Scientist: A tryptophan sits at one edge of this helical site, on a hemerythrin family protein from Rhodospirillales. We have a 92-residue minibinder for it.

Target sequence: MTPFRWRDNLSLDVPAVDKDHRHLIDLLNRLRYMALAGDDRQAVGDVLWELVQYTAEHFTREEMLMRLSGYPGYKAHRHIHDNLRQRVADLYTEYRRVPATFDVQEFYQFLADWLLMHILGEDMKIKPYVEKLAEARAA

Starting binder: QKSKANKILELLESIVRFLEKLKNKKRKITPSEIKSEVKKAAGGGDDDEAEDIVLDIAIDFLKYTGGNIPKAVAFLKRFISSPAFQEILELQ

The predicted pose of the binder on its target:
């Protein structure tokens, strides 16, 4: 199970969003460590819940940024976020129902791969619109 | 800047106060009731974008928490107090 490492090409040059992405990566790596080290079930559950909460807050911040910057792809991008919100909620419900059989490694790999591809493929499209907004404010 | 950013923050805080009055009650909150409260807090004017943003945020946190009002309030309070939220508003 490979750790999720921050790389400079993940940056949107938007500090609020980059901080969110770094924090999600840190939470995922905590989950990875717990899966490798042998589980305290309560500690795993606490990290999973923090991922659920922070994902929802992060998506809401990013969606607000898309609207404020005039990003024309907002509706399609939000639809992608809604699908993940639902998937993460379903996985957390499964953990709560049968924690002994919950595959923490599979959850880590799914969300790490999703986040990497989402940042590089979808979030990067927001960058020029935020840059325009920031330039207008500085003028 | 008493612009869109200030209005979004003020409306979110008003929605938090509204939901806090309801957190001990067992009735459902509809999107229409949230919209009415947003319009009331905005002074009845027609500022579609700020009101729409706030409405969507409030509805999203209620849906994400399964209609659990205390949890939705907690999400909203964390969201409003976040430095990242303030940084995004200051881009306005």
């Amino acid at each position: 199970m490979t750790p999720f490492r921050w790389r400079d090409n993940l940056s949107l040059d938007v500090p609020a969003v980059d901080k969110d992405h770094r924090h999600l990566i840190d939470l995922l790596n905590r989950l990875r460590y717990m899966a490798l080290a042998g589980d305290d079930r309560q500690a795993v559950g606490d990290v999973l819940w923090e991922l659920v909460q922070y994902t929802a807050e992060h998506f809401t911040r990013e969606e607000m940024l898309m609207r404020l910057s005039g990003y024309p792809g907002y509706k399609a991008h939000r639809h992608i976020h809604d699908n993940l919100r639902q998937r993460v909620a379903d996985l957390y419900t499964e953990y709560r129902r049968v924690p002994a059989t919950f595959d923490v490694q599979e959850f880590y790999q799914f969300l790490a791969d999703w986040l990497l591809m989402h940042i590089l493929g979808e979030d990067m499209k927001i960058k020029p619109y935020v840059e325009k907004l920031a330039e207008a404010r500085a003028a | 800047q008493k612009s869109k950013a200030n209005k979004i923050l003020e409306l979110l805080e008003s929605i938090v106060r509204f939901l806090e009055k309801l957190k001990n009650k067992k009735r459902k909150i509809t999107p229409s009731e949230i919209k009415s409260e947003v319009k009331k807090a905005a002074g009845g004017g027609d500022d579609d974008e700020a009101e729409d943003i706030v409405l969507d945020i409030a509805i999203d946190f209620l849906k994400y928490t399964g209609g659990n009002i205390p949890k939705a309030v907690a999400f909203l309070k964390r969201f409003i107090s976040s430095p990242a939220f303030q940084e995004i508003l200051e881009l306005q």

Colleague: The complexes are computer models, and every binding outcome is a prediction drawn from them, with nothing measured.

Scientist: The binder's R17 has no steady target contact. Before I put R17→A on the order sheet, does it hurt binding?

Colleague: No, it's predicted to be essentially neutral. Alanine makes no contact either, and the starting design remains the running best.

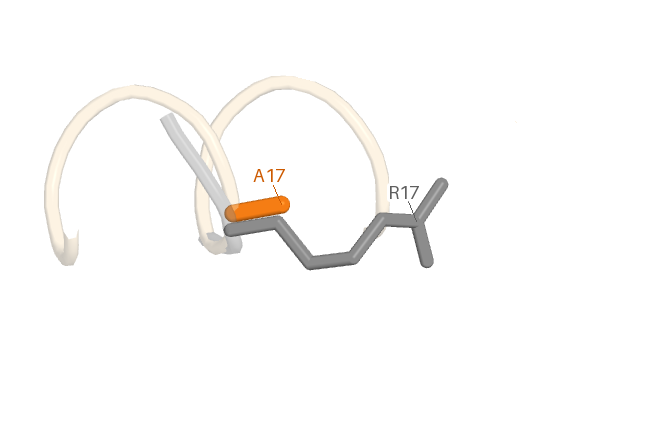
R17→A, with no target residue nearby; close-ups show old side chains in gray, new ones in orange and target residues in blue. Each close-up shows one of several predicted models, with close polar atoms joined by dashes; the text goes by what most predictions agree on, which may be fewer bonds.

Scientist: The binder's R78 forms salt bridges with the target's E50 and E57. Is R78→Y an upgrade?

Colleague: No, a large predicted downgrade. Tyrosine still lies against E57, but has no positive charge to offer these glutamates, which probably explains the loss.

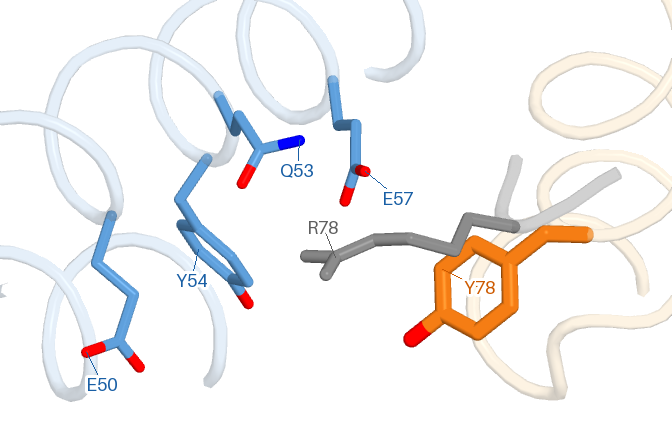
R78→Y beside the target's E50, Q53, Y54 and E57.

Scientist: The binder's F79 rests on the target's T60 and R61. What's the likely effect of F79→Y?

Colleague: Likely a loss in binding. Tyrosine keeps those contacts and adds a hydrogen bond to T60's backbone. Perhaps that bond doesn't repay the cost of taking a hydroxyl out of water.

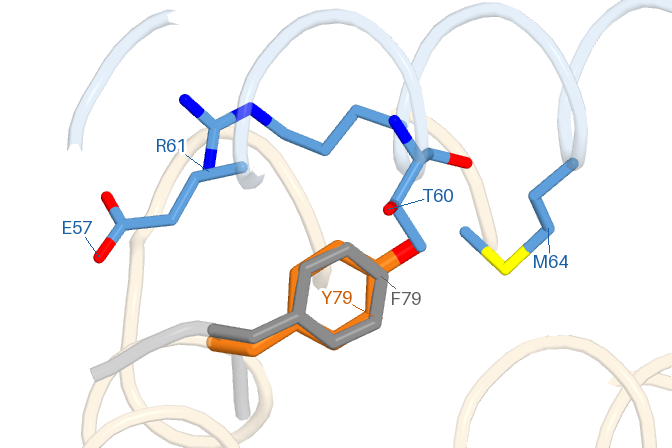
F79→Y with the target's E57, T60, R61 and M64.

Scientist: The binder's E87 touches the target's A16, hydrogen-bonds to its backbone and pairs with K19. Does E87→Q improve binding?

Colleague: No, it's roughly neutral in the model, so E87 stays. Glutamine keeps the A16 contacts without the salt bridge, suggesting the charge is dispensable.

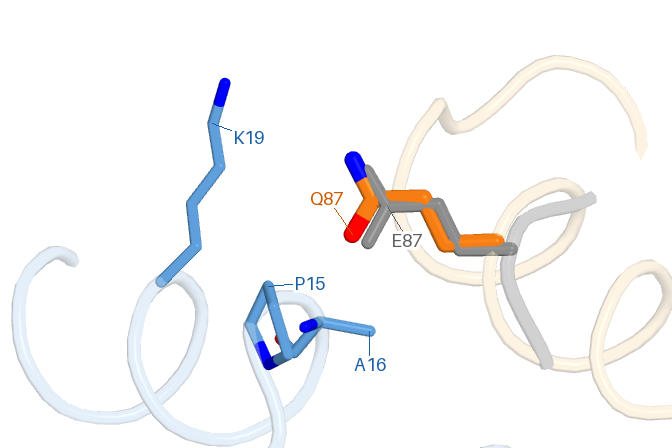
E87→Q near the target's P15, A16 and K19.

Scientist: Consider Q1→D, Y64→R and F79→Q together. Q1 has no steady contact, F79 lies on the target's T60 and R61, and Y64 meets its V52, A56 and R85, hydrogen-bonding to V52's backbone. Before I order this mutant, does it hurt?

Colleague: Yes, predicted binding suffers badly. D1 makes no contact. R64 pairs with the target's D82 but brings like charge close to its R85, while Q79 trades packing for hydrogen bonds to E57's backbone and R61. Repulsion and lost packing are both plausible causes, but no single mutation can be blamed.

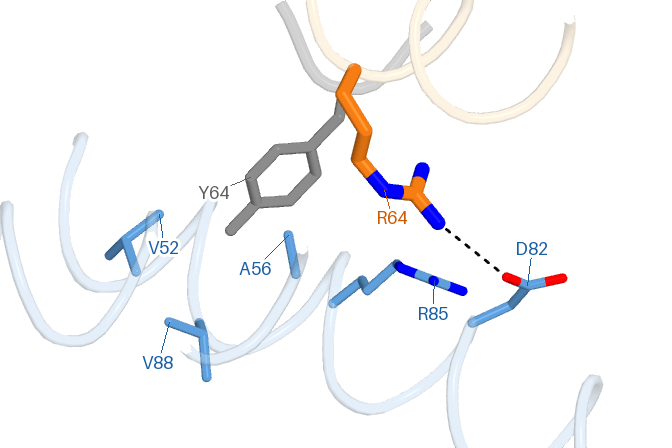
Y64→R among the target's V52, A56, D82, R85 and V88.

Scientist: The binder's I88 nestles among the target's A16, R61, M64 and L65. Is I88→R an upgrade?

Colleague: No, a steep predicted downgrade, and the mutant can't be placed reliably on the target. A long, charged side chain presumably fits poorly in this largely nonpolar spot.

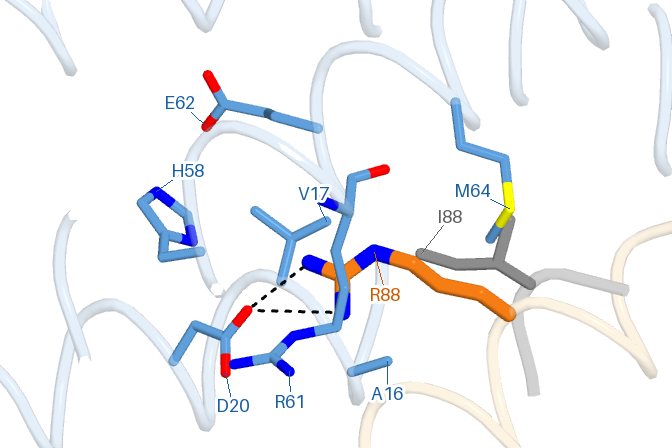
I88→R with the target's A16, D20, R61, M64 and their neighbors.

Scientist: Back to the binder's Y64, against the target's V52, A56 and R85. What's the likely effect of Y64→L alone?

Colleague: Likely a gain, making this the running best. Leucine touches A56 and gives up the hydrogen bond, while the binder's D60 gains a salt bridge with the target's R85. A smaller, uncharged side chain may leave room for that pairing.

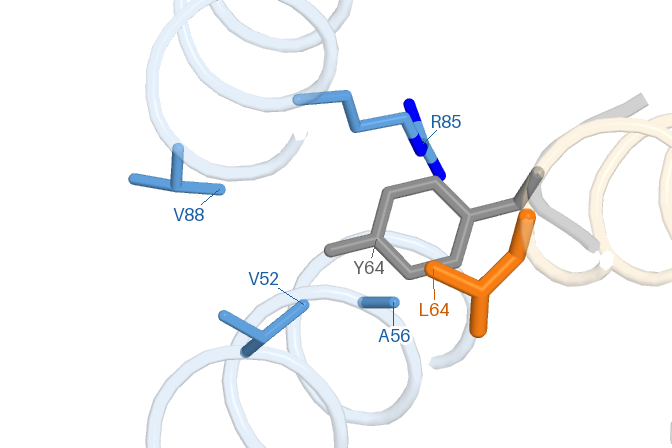
Y64→L beside the target's V52, A56, R85 and V88.

Scientist: In that design, the binder's F75 lies on the target's Q53 and E57. Does F75→I improve binding?

Colleague: Yes, the prediction improves, and I75 joins L64 in the running best. Isoleucine keeps the same partners, and the binder's F61 gains contact with the target's A56. Less bulk may let the helices settle together, though the contacts don't establish that.

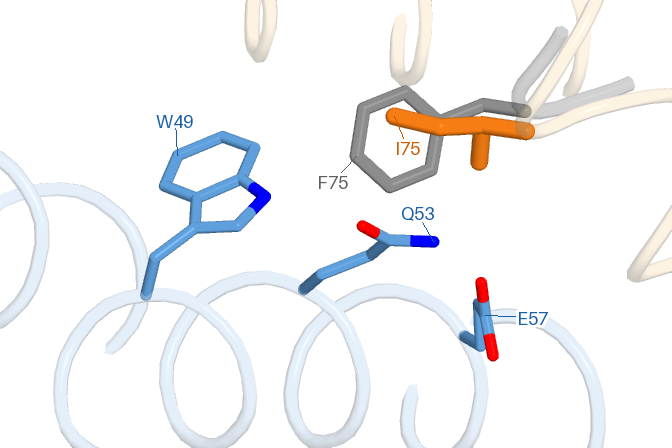
F75→I near the target's W49, Q53 and E57.

Scientist: Now P70→A, A84→P and E87→D. P70 has no steady contact, A84 touches the target's A16 and R61, and E87 holds A16 through packing and a backbone hydrogen bond. Before these go on the order sheet, do they hurt?

Colleague: No, together they're predicted to help, and all enter the running best. A70 makes no contact, and P84 also reaches the target's D20. D87 loses the hydrogen bond but touches A16 and forms a salt bridge with K19. Proline often suits the start of a helix and might steady this one, but the credit belongs to the set.

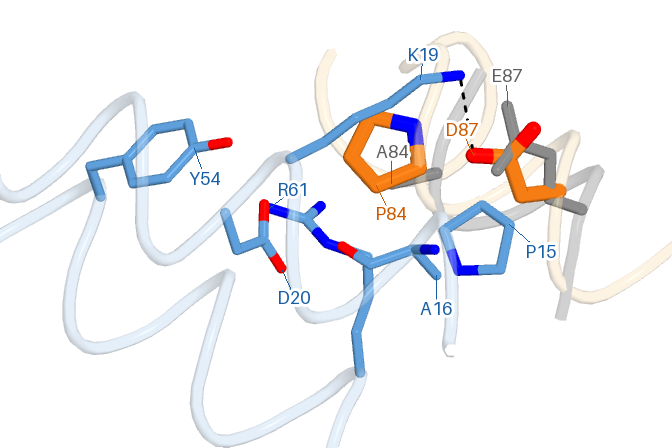
A84→P and E87→D near the target's A16, K19, D20 and R61.

Scientist: The binder's P83 only grazes the target's K19. Is P83→V an upgrade?

Colleague: No, a predicted downgrade. Valine makes fuller contact with K19, but the binder's L64 loses the target's W49 and Q53. Proline's rigidity may help position the binder across the site.

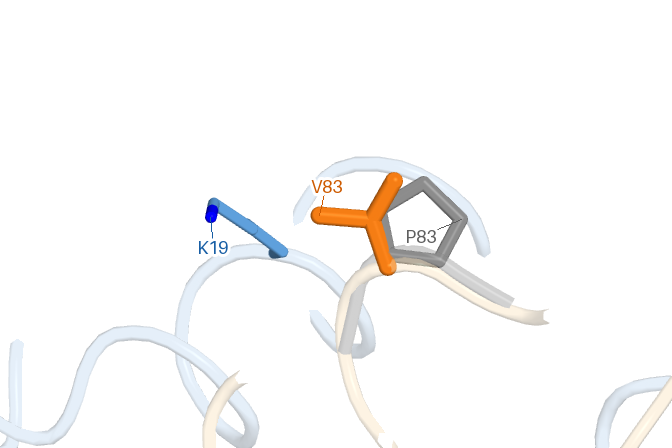
P83→V beside the target's K19.

Scientist: In the running best, the binder's L89 no longer has a steady target contact. What's the likely effect of L89→V?

Colleague: Likely no real change, so leucine stays. Valine makes no contact either, and the binder's I88 regains the target's M64 without evident benefit.

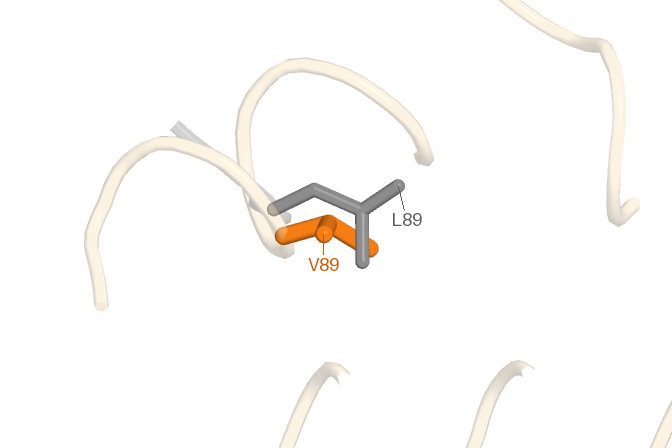
L89→V, with no target residue close enough to draw.

Scientist: The binder's E90 has a backbone hydrogen bond to the target's R137. Does E90→I improve binding?

Colleague: No, it's predicted to be roughly neutral and isn't kept. The bond disappears, so this contact near the chain ends probably contributes little.

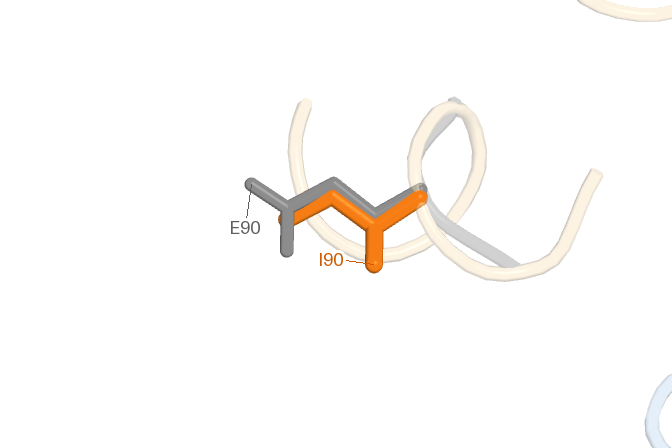
E90→I, with no target residue in view.

Scientist: The binder's K28 sits in a loop without a steady target contact. Before I order K28→L, does it hurt?

Colleague: No, the model has it essentially neutral. Leucine finds no partner either, and K28 stays.

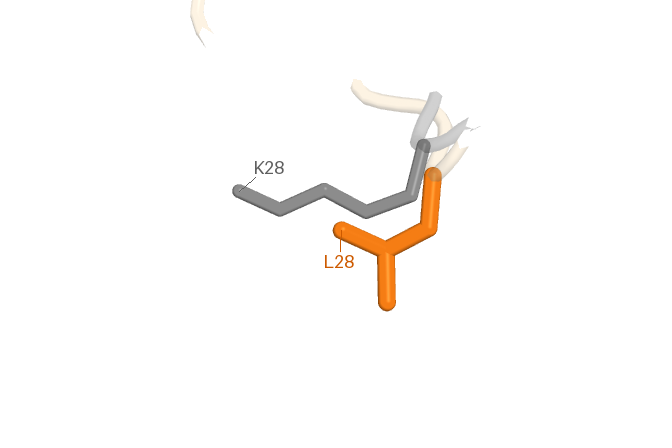
K28→L, with no target residue nearby.

Scientist: Return to the binder's R78, paired with the target's E50 and E57. Is R78→M an upgrade?

Colleague: No, a severe predicted downgrade, with no trustworthy bound arrangement. Methionine is long and flexible but, like tyrosine, uncharged. Together these mutants suggest that the glutamates need a positive partner.

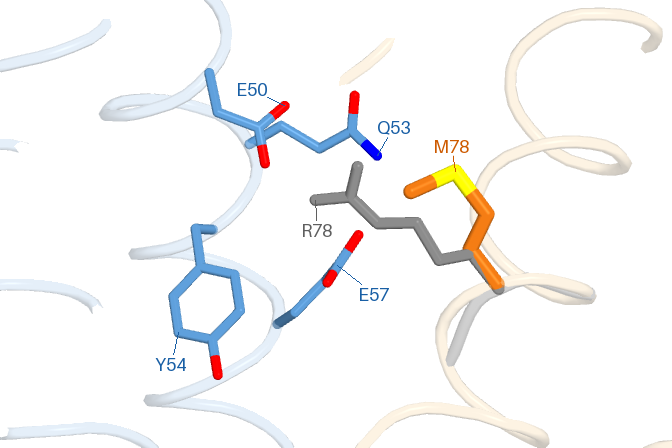
R78→M laid onto the earlier design's pose, beside the target's E50, Q53, Y54 and E57.

Scientist: The binder's K4 touches the target's L68, D52 brushes R67, and L91 rests on L133 and A134. What's the likely effect of K4→L, D52→T and L91→I together?

Colleague: Likely no real change, and none is carried forward. Each replacement keeps the same partners, so these outlying positions seem tolerant, although opposing effects could cancel.

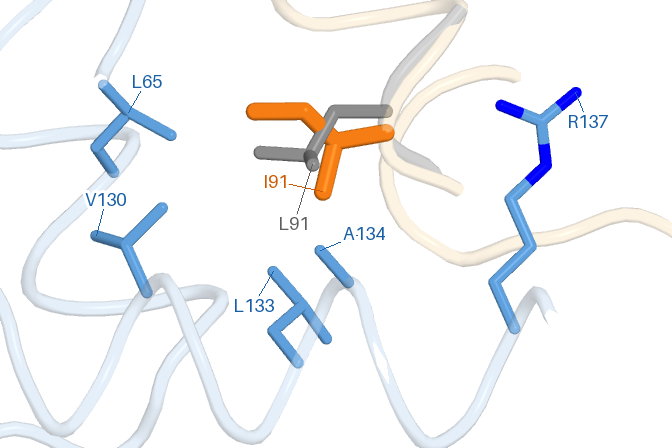
L91→I among the target's L65, V130, L133, A134 and R137.

Scientist: The binder's E49 makes only glancing contact with the target's R67. Does E49→G improve binding?

Colleague: No, it's roughly neutral by prediction, so E49 stays. Glycine loses a contact that was probably too slight to matter.

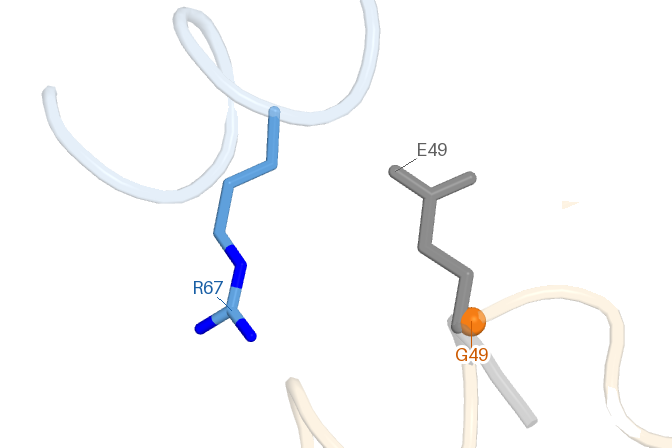
E49→G near the target's R67.

Scientist: Which design comes out best overall?

Colleague: The one carrying Y64→L, F75→I, P70→A, A84→P and E87→D. It is predicted to bind far better than the start, with a confidently modelled interface.

Final binder: QKSKANKILELLESIVRFLEKLKNKKRKITPSEIKSEVKKAAGGGDDDEAEDIVLDIAIDFLKLTGGNIAKAVAILKRFISSPPFQDILELQ

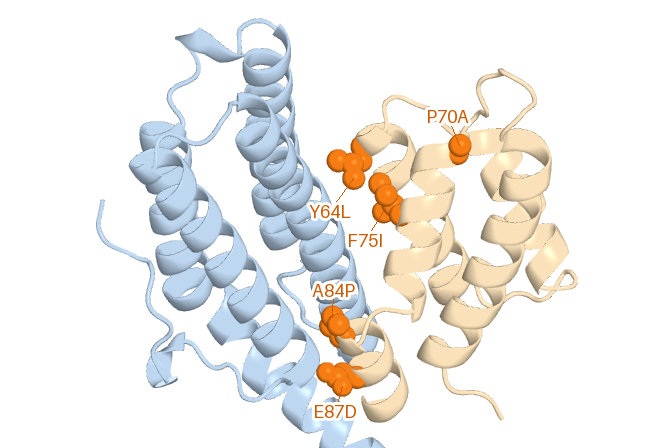
The final complex, with the target pale blue, the binder pale orange and side chains that differ from the start as orange spheres.

Scientist: So what does this target want from a binder?

Colleague: The predictions favor arginine at binder position 78, facing the target's E50 and E57, and a nonpolar residue such as isoleucine at 88, against its A16, R61 and L65. They favor phenylalanine at 79, over T60 and R61, and aliphatic side chains over aromatic rings at 64 and 75, along the target helix from W49 to E57. Proline is preferred to valine at 83, and P84 with D87 is supported as part of a set.

The binder's I57, F61 and F85 add packing, and its D56 and D60 pair with the target's R67, R78 and R85, though none of these is mutated here. The models argue against removing the charge at binder position 78, putting arginine at 88, or adding a hydroxyl at 79 just to gain a hydrogen bond.